# Nanobody edits against the response regulator TmoT

The target is the response regulator protein TmoT from Pseudovibrio, and the sequence used may represent one domain of it. The site is a stretch of helix, loop and strand near its C-terminal end.

Target sequence: MIYIVEDDVSVRDAIARMFESLDLSCAAFADGESFLADASPRLEDTVFVDLHLPGLAGSDLIEKVAALDEAPQIVAISGQPLWKITRELPKMNATPIVRKPLKEQDLLTYV

Starting nanobody sequence: QVQLQESGGGLVQAGGSLRLSCAASGNSISDYDIGWYRQAPGKEREFVAAIDIDGTTHYADSVKGRFTISRDNAKNTVYLQMNSLKPEDTAVYYCASILEGYWGQGTQVTVSS

Predicted starting complex, target first:
Amino acid sequence: MIYIVEDDVSVRDAIARMFESLDLSCAAFADGESFLADASPRLEDTVFVDLHLPGLAGSDLIEKVAALDEAPQIVAISGQPLWKITRELPKMNATPIVRKPLKEQDLLTYV
Amino acid sequence: QVQLQESGGGLVQAGGSLRLSCAASGNSISDYDIGWYRQAPGKEREFVAAIDIDGTTHYADSVKGRFTISRDNAKNTVYLQMNSLKPEDTAVYYCASILEGYWGQGTQVTVSS
Repeated sequence: MIYIVEDDVSVRDAIARMFESLDLSCAAFADGESFLADASPRLEDTVFVDLHLPGLAGSDLIEKVAALDEAPQIVAISGQPLWKITRELPKMNATPIVRKPLKEQDLLTYV
Repeated sequence: QVQLQESGGGLVQAGGSLRLSCAASGNSISDYDIGWYRQAPGKEREFVAAIDIDGTTHYADSVKGRFTISRDNAKNTVYLQMNSLKPEDTAVYYCASILEGYWGQGTQVTVSS
């Protein structure tokens, strides 16, 4: 199962359509709170998390998901320039980052 | 996967210079945005300098004009030239692939007054 947490409806829809065209199951969430309430990610799953979310920050969501007993693979998404990402790396606990604009190949690396 | 190994740390007097090396194995260093980070005792790990795949460099304000990051693709190595060292530069220095989150094991730099 692939999960996407992204507040931009256009980005969320584009990613979901891309995975569906490859016969991959995808569930999309607009914020971290709805993901934590409704998703049940498993060890075999992949969770893409936008670092820029309304409400619960993407980095806080990643920390909570990583604390699960059987945590899924977590991949961060960022639209920030590299110099700003460099300052976030120590807080990311070795979480890989894919930069916007998102490319199909970059996402498929982690599926 | 790329593996990163730091070297070149040591003890130096204030005002001195050191050059750190970040050697890559497994993959070409030129495929990665590489950063240098440091962690002093009791402090959080902080950004020092980065070089992206296009060769553009970035520096923390505290090291601008004193430190220079460079890349030698033939040696598969990124360097951090550290000049005009201060006791405040004392830390374990790490190199990392910024987007992938692969870290080296660190090299100690100690600057005595």

All structures and binding outcomes here are computed, not measured. Numbering is sequential along each chain and follows no antibody scheme. Each candidate carries one edit to the running best and is compared with it.

In the starting model, the nanobody's framework residues Tyr37, Phe47 and Trp103 cover the target's helical Thr86, Leu89 and Pro90. The CDR loops reach neighbouring helix residues and the target strand bearing Ile97 and Arg99.

## 1. D52N

The D52N candidate is predicted to bind more weakly than the starting design. Asp52, in CDR2, only grazes the target's Leu82, and with Asn there the complex has no reliable pose. The edit removes a negative charge at nearly constant size, so the charge may matter, although the contacts do not show why.

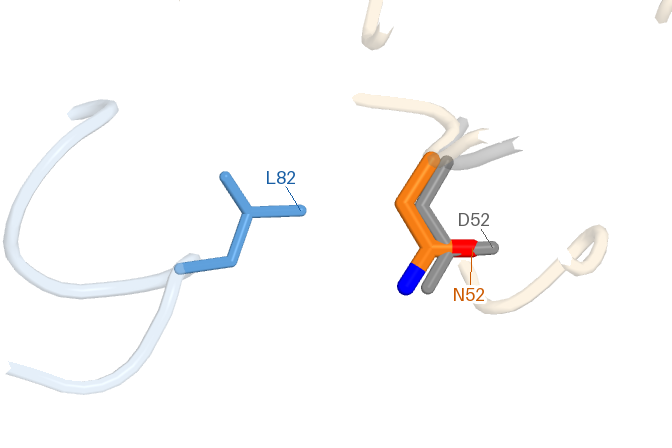
D52N beside the target's Leu82, with the old side chain in gray, the new one in orange and target residues in blue. Dashes in these pictures mark polar contacts in a single prediction; a bond that most other predictions lack is treated as absent in the text.

## 2. I98W

With I98W, the nanobody is predicted to bind more weakly. Ile98, in CDR3, rests against the target's Leu82 and Thr86, whereas the Trp variant cannot be placed with confidence. The indole ring is probably too bulky for this spot against the helix.

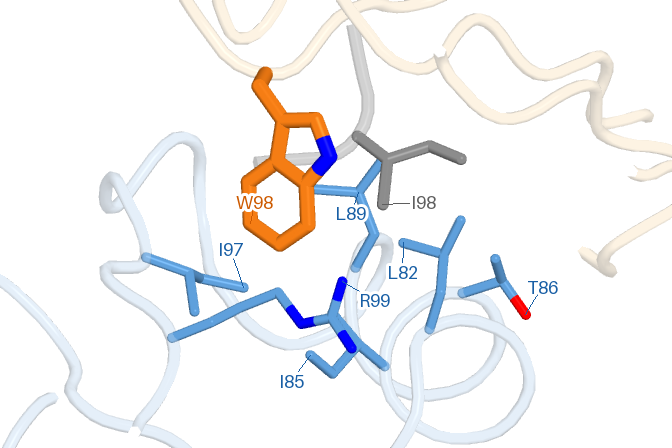
I98W laid onto the earlier design's pose, near the target's Leu82, Thr86 and Leu89.

## 3. I98Q

I98Q is also predicted to bind more weakly. The packing of Ile98 on the target's Leu82 and Thr86 gives way to an uncertain pose. Gln is much smaller than Trp but flexible and polar, which suggests that this position needs nonpolar character as well as a suitable shape.

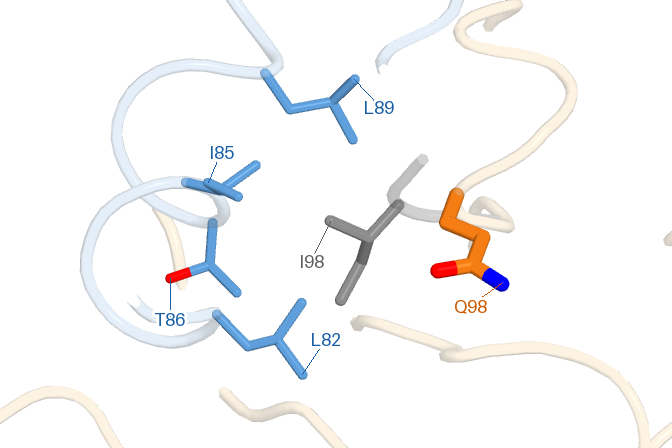
I98Q superimposed on the earlier design's pose, with the target's Leu82, Ile85, Thr86 and Leu89.

## 4. L99D

The L99D edit gives a candidate predicted to bind more weakly. Leu99, in CDR3, packs against the target's Ile85, Ile97 and Arg99, and its backbone hydrogen-bonds to that of the target's Ile97. The Asp variant has no dependable pose. Although the target's arginine could in principle pair with an acid, burying a charge between isoleucines is likely to cost more.

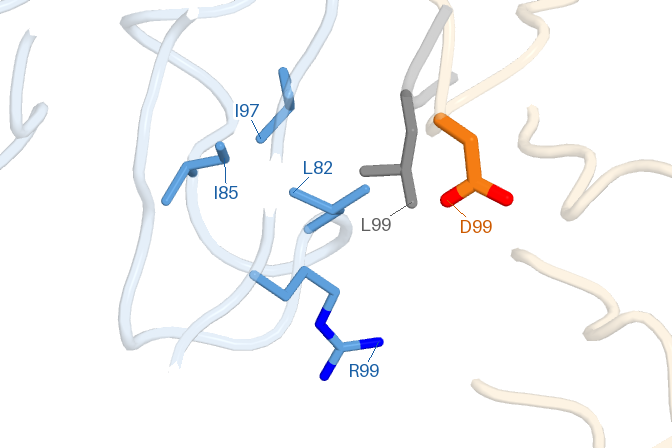
L99D among the target's Leu82, Ile85, Ile97 and Arg99.

## 5. L99I

Despite the conservative change, L99I is predicted to bind more weakly. No reliable pose replaces the fit of Leu99 against the target's Ile85, Ile97 and Arg99. Ile is similarly hydrophobic but branches closer to the backbone, so shape appears to count here too.

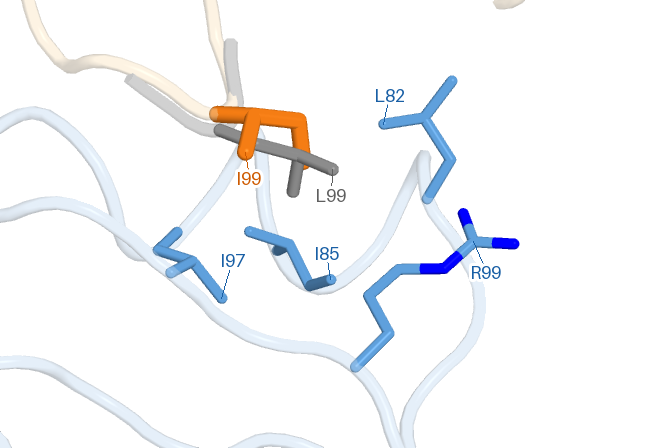
L99I with the target's Leu82, Ile85, Ile97 and Arg99.

## 6. D33K

The nanobody carrying D33K is predicted to bind more weakly. Asp33, in CDR1, lies against the target's Leu82, and the Lys variant yields no settled arrangement. The edit both lengthens the side chain and reverses its charge, and either change could be responsible.

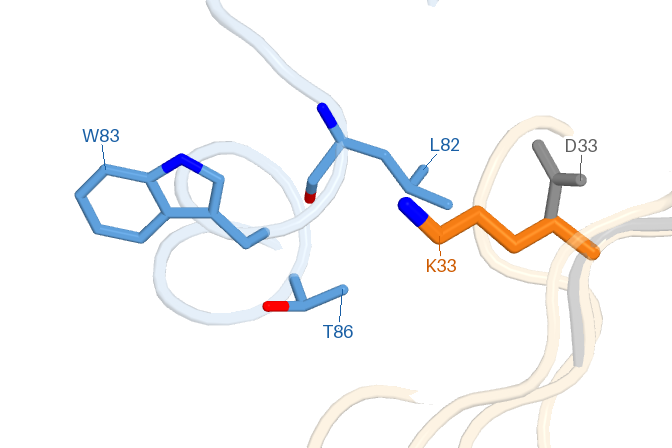
D33K laid onto the earlier design's pose, beside the target's Leu82, Trp83 and Thr86.

## 7. L99P

L99P is predicted to bind more weakly, and its pose is uncertain. Leu99 joins the target's Ile97 through both side-chain packing and a backbone hydrogen bond. Pro has less reach, lacks an amide hydrogen and constrains the loop, so it plausibly disturbs both interactions.

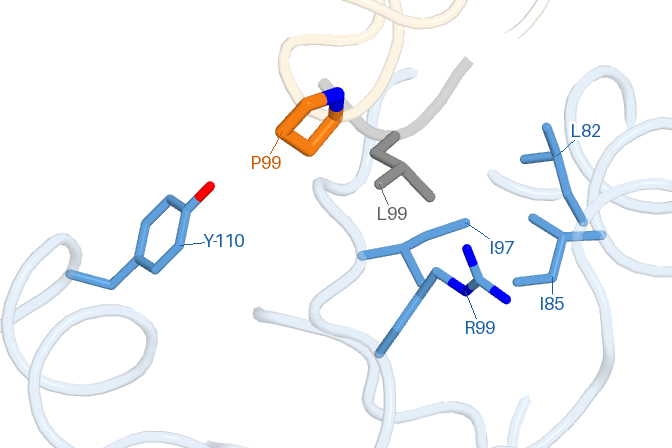
L99P overlaid on the earlier design's pose, with the target's Ile85, Ile97, Arg99 and Tyr110.

## 8. H58M

The H58M candidate is predicted to bind more tightly and becomes the running best. His58, in CDR2, packs on the target's Trp83, while Met reaches both Trp83 and Leu82. A flexible, nonpolar side chain may suit this hydrophobic pair in the present design. Elsewhere, the nanobody's Phe47 gains contact with the target's Arg87, and its Ile98 loses contact with the target's Leu82.

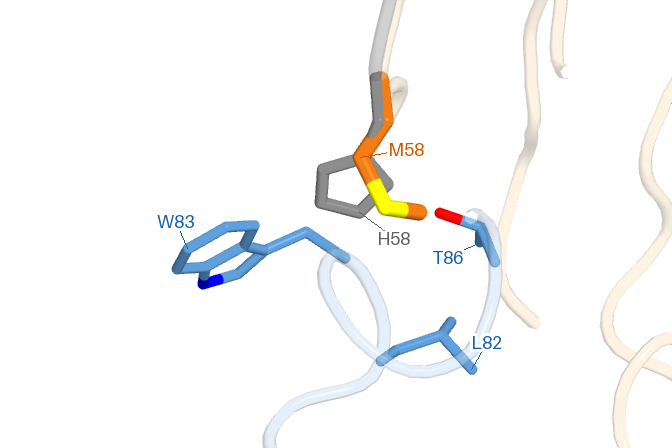
H58M next to the target's Leu82, Trp83 and Thr86.

## 9. S97E

With S97E, the candidate is predicted to bind much more weakly than the running best. Ser97, in CDR3, only brushes the target's Leu89, and the Glu variant has no credible pose. So slight a contact does not explain the loss. A larger, charged side chain may upset the loop that presents the nanobody's Ile98 and Leu99.

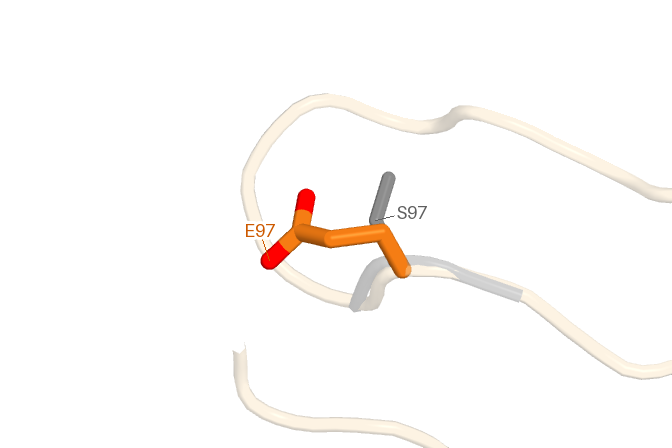
S97E, with no target residue close enough to be drawn.

## 10. D52E

D52E is predicted to bind much more tightly and is carried forward with H58M. Where Asp52 only skims the target's Leu82, the longer Glu packs against it. Together with the Asn result, this suggests that added reach with the charge retained suits the position.

The surrounding interface also shifts, which may contribute. The nanobody's Arg45 now meets the target's Pro90, and Tyr59 of the nanobody forms a backbone hydrogen bond to the target's Arg87. Met58 trades the target's Leu82 for Thr86, while the nanobody's Asp33 and Tyr37 stop packing on Leu82 and Thr86, respectively.

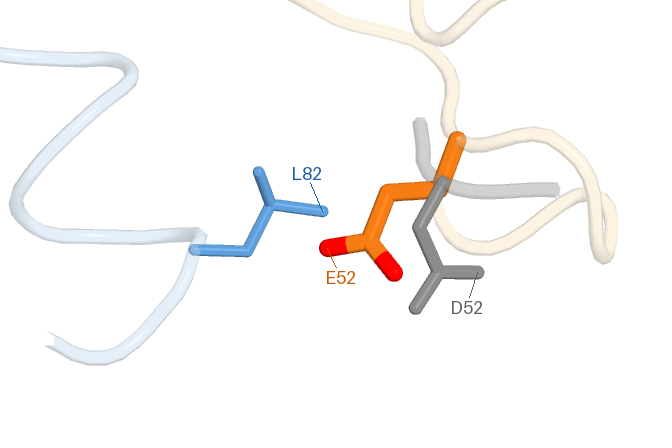
D52E alongside the target's Leu82.

## 11. E100Y

The E100Y edit leaves the nanobody predicted to bind more weakly. Glu100, in CDR3, makes only glancing contact with the target's Ala94, Pro96 and Tyr110, and Tyr makes similarly faint contact with Pro96 and Tyr110. The nanobody's Asp33 regains the target's Leu82. The ring finds no firm packing, but the contacts give no clear cause for the decline.

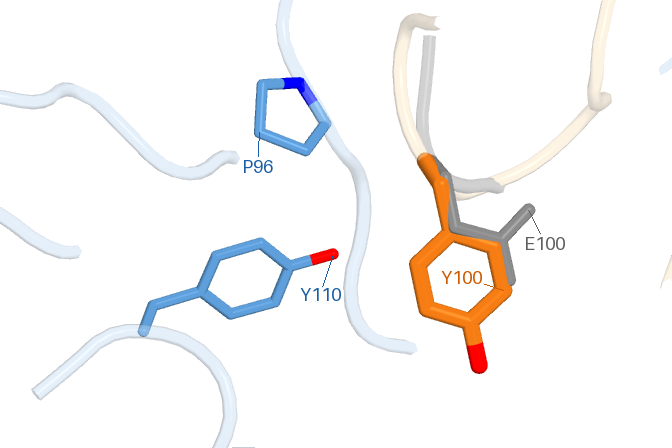
E100Y near the target's Pro96 and Tyr110.

## 12. I98L

I98L is predicted to bind more weakly. In the running best, Ile98 packs on the target's Thr86 and Leu89. Leu keeps these and adds Leu82, which the nanobody's Asp33 and Met58 also regain. However, the backbone hydrogen bond from the nanobody's Tyr59 to the target's Arg87 is lost. Altered branching may shift how the nanobody sits on the helix, and the extra packing does not appear to compensate.

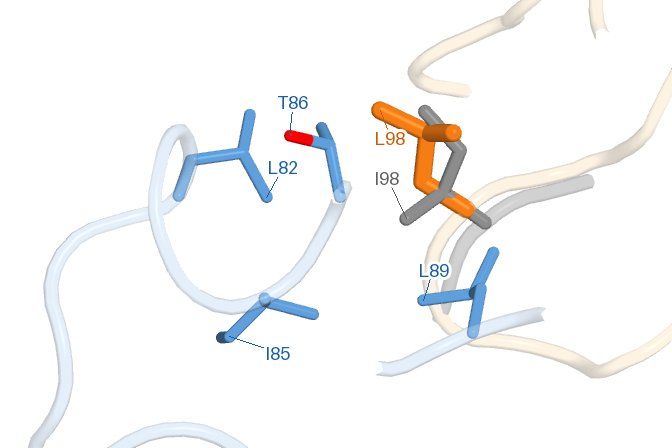
I98L against the target's Leu82, Ile85, Thr86 and Leu89.

## 13. G101H

With G101H, the nanobody is predicted to bind more tightly, and this candidate becomes the running best. Gly101, in CDR3, scarcely meets the target's Ala94. His packs on the target's Leu89, Met92 and Ala94 and hydrogen-bonds to the backbone of its Asn93. The ring apparently fills unused space beside the target loop while offering a polar partner to its main chain. The nanobody's Trp103 exchanges contact with the target's Ala94 for contact with Pro90.

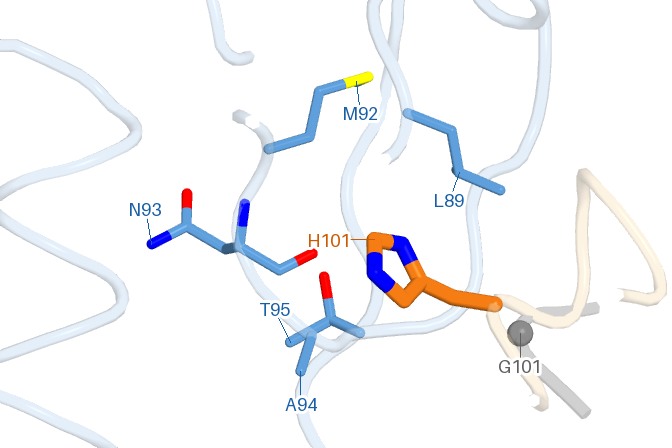
G101H with the target's Leu89, Met92, Asn93, Ala94 and Thr95.

## 14. E100D

The E100D candidate is predicted to bind about as tightly as the running best, and the edit is not kept. Glu100 grazes the target's Pro96, and Asp lightly touches Thr95, Pro96 and Tyr110. The nanobody's His101 gains a hydrogen bond to the backbone of the target's Leu89, with no evident net benefit. This peripheral position seems to accept either acid more readily than Tyr.

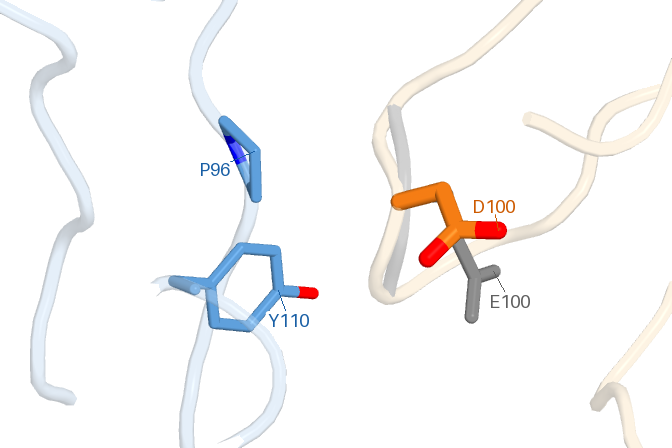
E100D beside the target's Pro96 and Tyr110.

## 15. S97G

S97G is predicted to bind more tightly and joins the running best. Neither Ser nor Gly at this nanobody position holds a steady contact with the target, although the nanobody's Asp33 recovers its packing on the target's Leu82. The benefit is probably indirect. Removing the side chain may give CDR3 room or flexibility to settle, consistent with the large predicted loss for Glu.

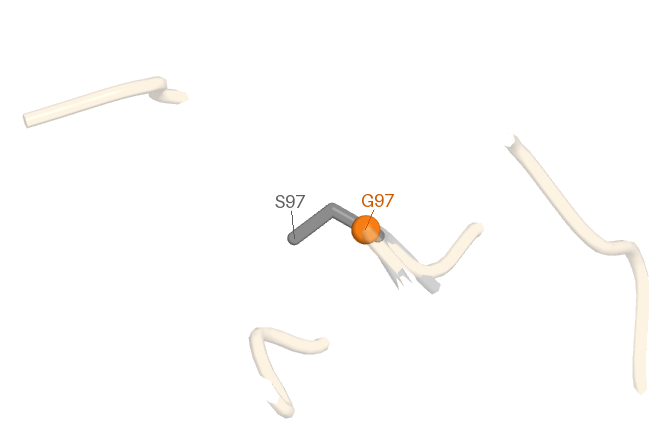
S97G, with no target residue near enough to appear.

## 16. L99Q

The L99Q variant is predicted to bind much more weakly. The nanobody's Leu99 now packs on the target's Leu82 as well as Ile85, Ile97 and Arg99, and retains its backbone hydrogen bond to Ile97. With Gln, no reliable pose emerges. A polar amide is likely a poor match for this largely hydrophobic patch, even without a charge.

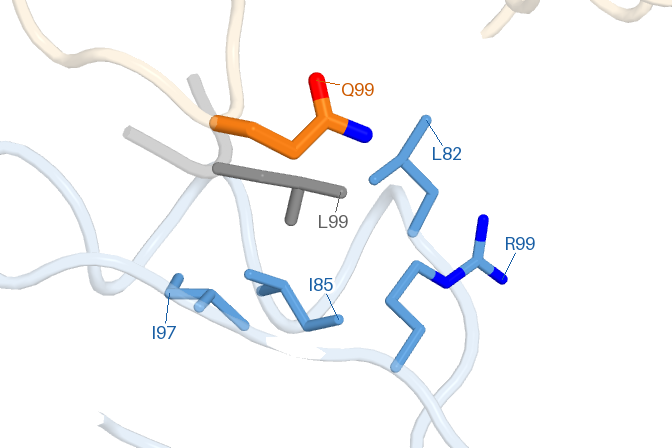
L99Q amid the target's Leu82, Ile85, Ile97 and Arg99.

## 17. L99D

Applied to the present running best, L99D is predicted to bind much more weakly. As in the starting design, replacing Leu99 with a short acid leaves the pose unresolved. The edits adopted since then do not appear to make up for losing its packing on the target's Leu82, Ile85, Ile97 and Arg99.

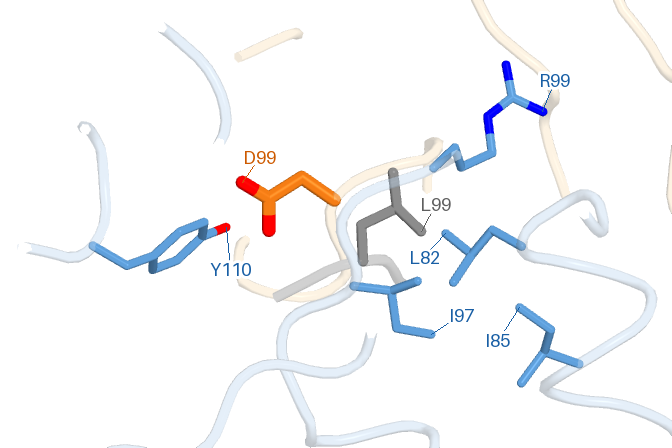
L99D with the target's Leu82, Ile85, Ile97, Arg99 and Tyr110.

## 18. D33N

D33N leaves predicted binding essentially unchanged, so Asp33 stays. Both side chains pack on the target's Leu82. The negative charge thus seems dispensable here, and the earlier loss with Lys more likely reflects its length or positive charge.

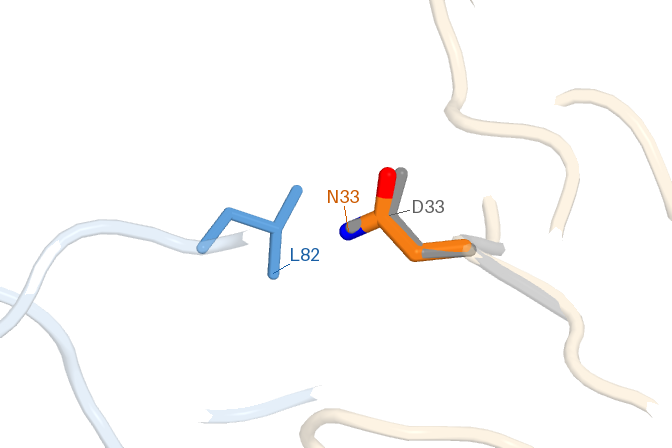
D33N against the target's Leu82.

## 19. M58H

The reversion M58H is predicted to bind about as tightly as the running best, which keeps Met. Met58 packs on the target's Trp83 and Thr86, whereas His only brushes Trp83 and Arg87. The contacts do not explain the similar outcome. The earlier advantage of Met may depend on context and have faded as other edits accumulated.

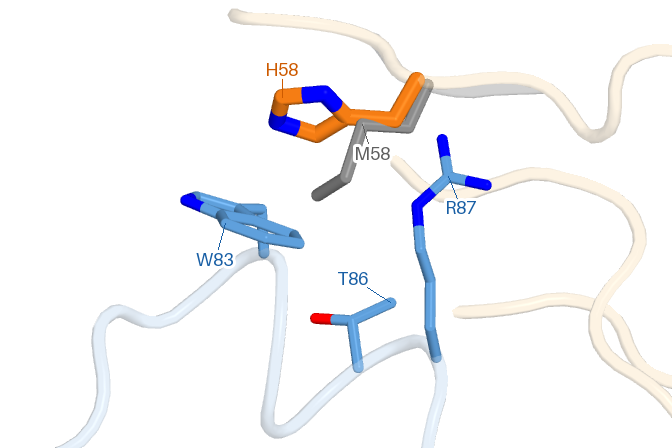
M58H near the target's Trp83, Thr86 and Arg87.

## Final design

The best design overall carries D52E/H58M/S97G/G101H. It is predicted to bind much more tightly than the starting nanobody, and its interface is modelled with confidence.

Final sequence: QVQLQESGGGLVQAGGSLRLSCAASGNSISDYDIGWYRQAPGKEREFVAAIEIDGTTMYADSVKGRFTISRDNAKNTVYLQMNSLKPEDTAVYYCAGILEHYWGQGTQVTVSS

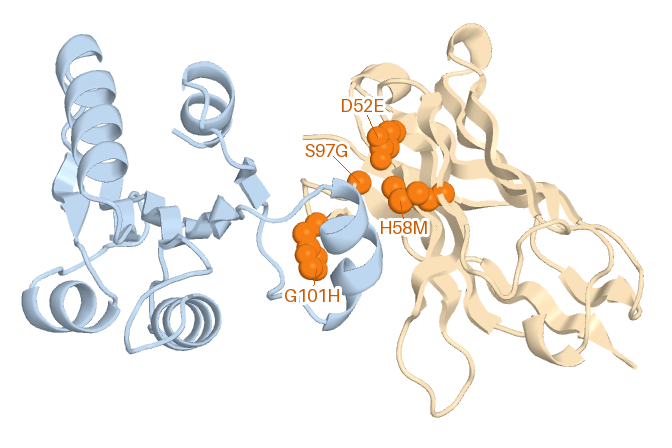
The whole final complex, with the target in pale blue, the nanobody in pale orange and the side chains that differ from the start as orange spheres.

## What the target favors

The predictions favor a precisely shaped hydrophobic centre in CDR3. The nanobody's Leu99 sits against the target's Leu82, Ile85, Ile97 and Arg99, with a backbone hydrogen bond to Ile97, and the nanobody's Ile98 covers the target's Thr86 and Leu89. Every replacement tried at these positions is predicted to weaken binding, even swaps between Leu and Ile.

Around this centre, the predictions favor Glu at nanobody position 52 to reach the target's Leu82, His at 101 to pack and hydrogen-bond along the target's Met92–Ala94 loop, and Gly at 97. The nanobody's Tyr37, Arg45, Phe47, Tyr59 and Trp103 also engage the target's Thr86–Pro90 segment, although none is tested by an edit.

There is more latitude at nanobody position 33 (Asp or Asn), 100 (Glu or Asp) and, in the final context, 58 (Met or His). The predictions argue against polar or reshaped side chains at nanobody positions 98 and 99, and against Glu at 97, Lys at 33, Asn at 52 and Tyr at 100.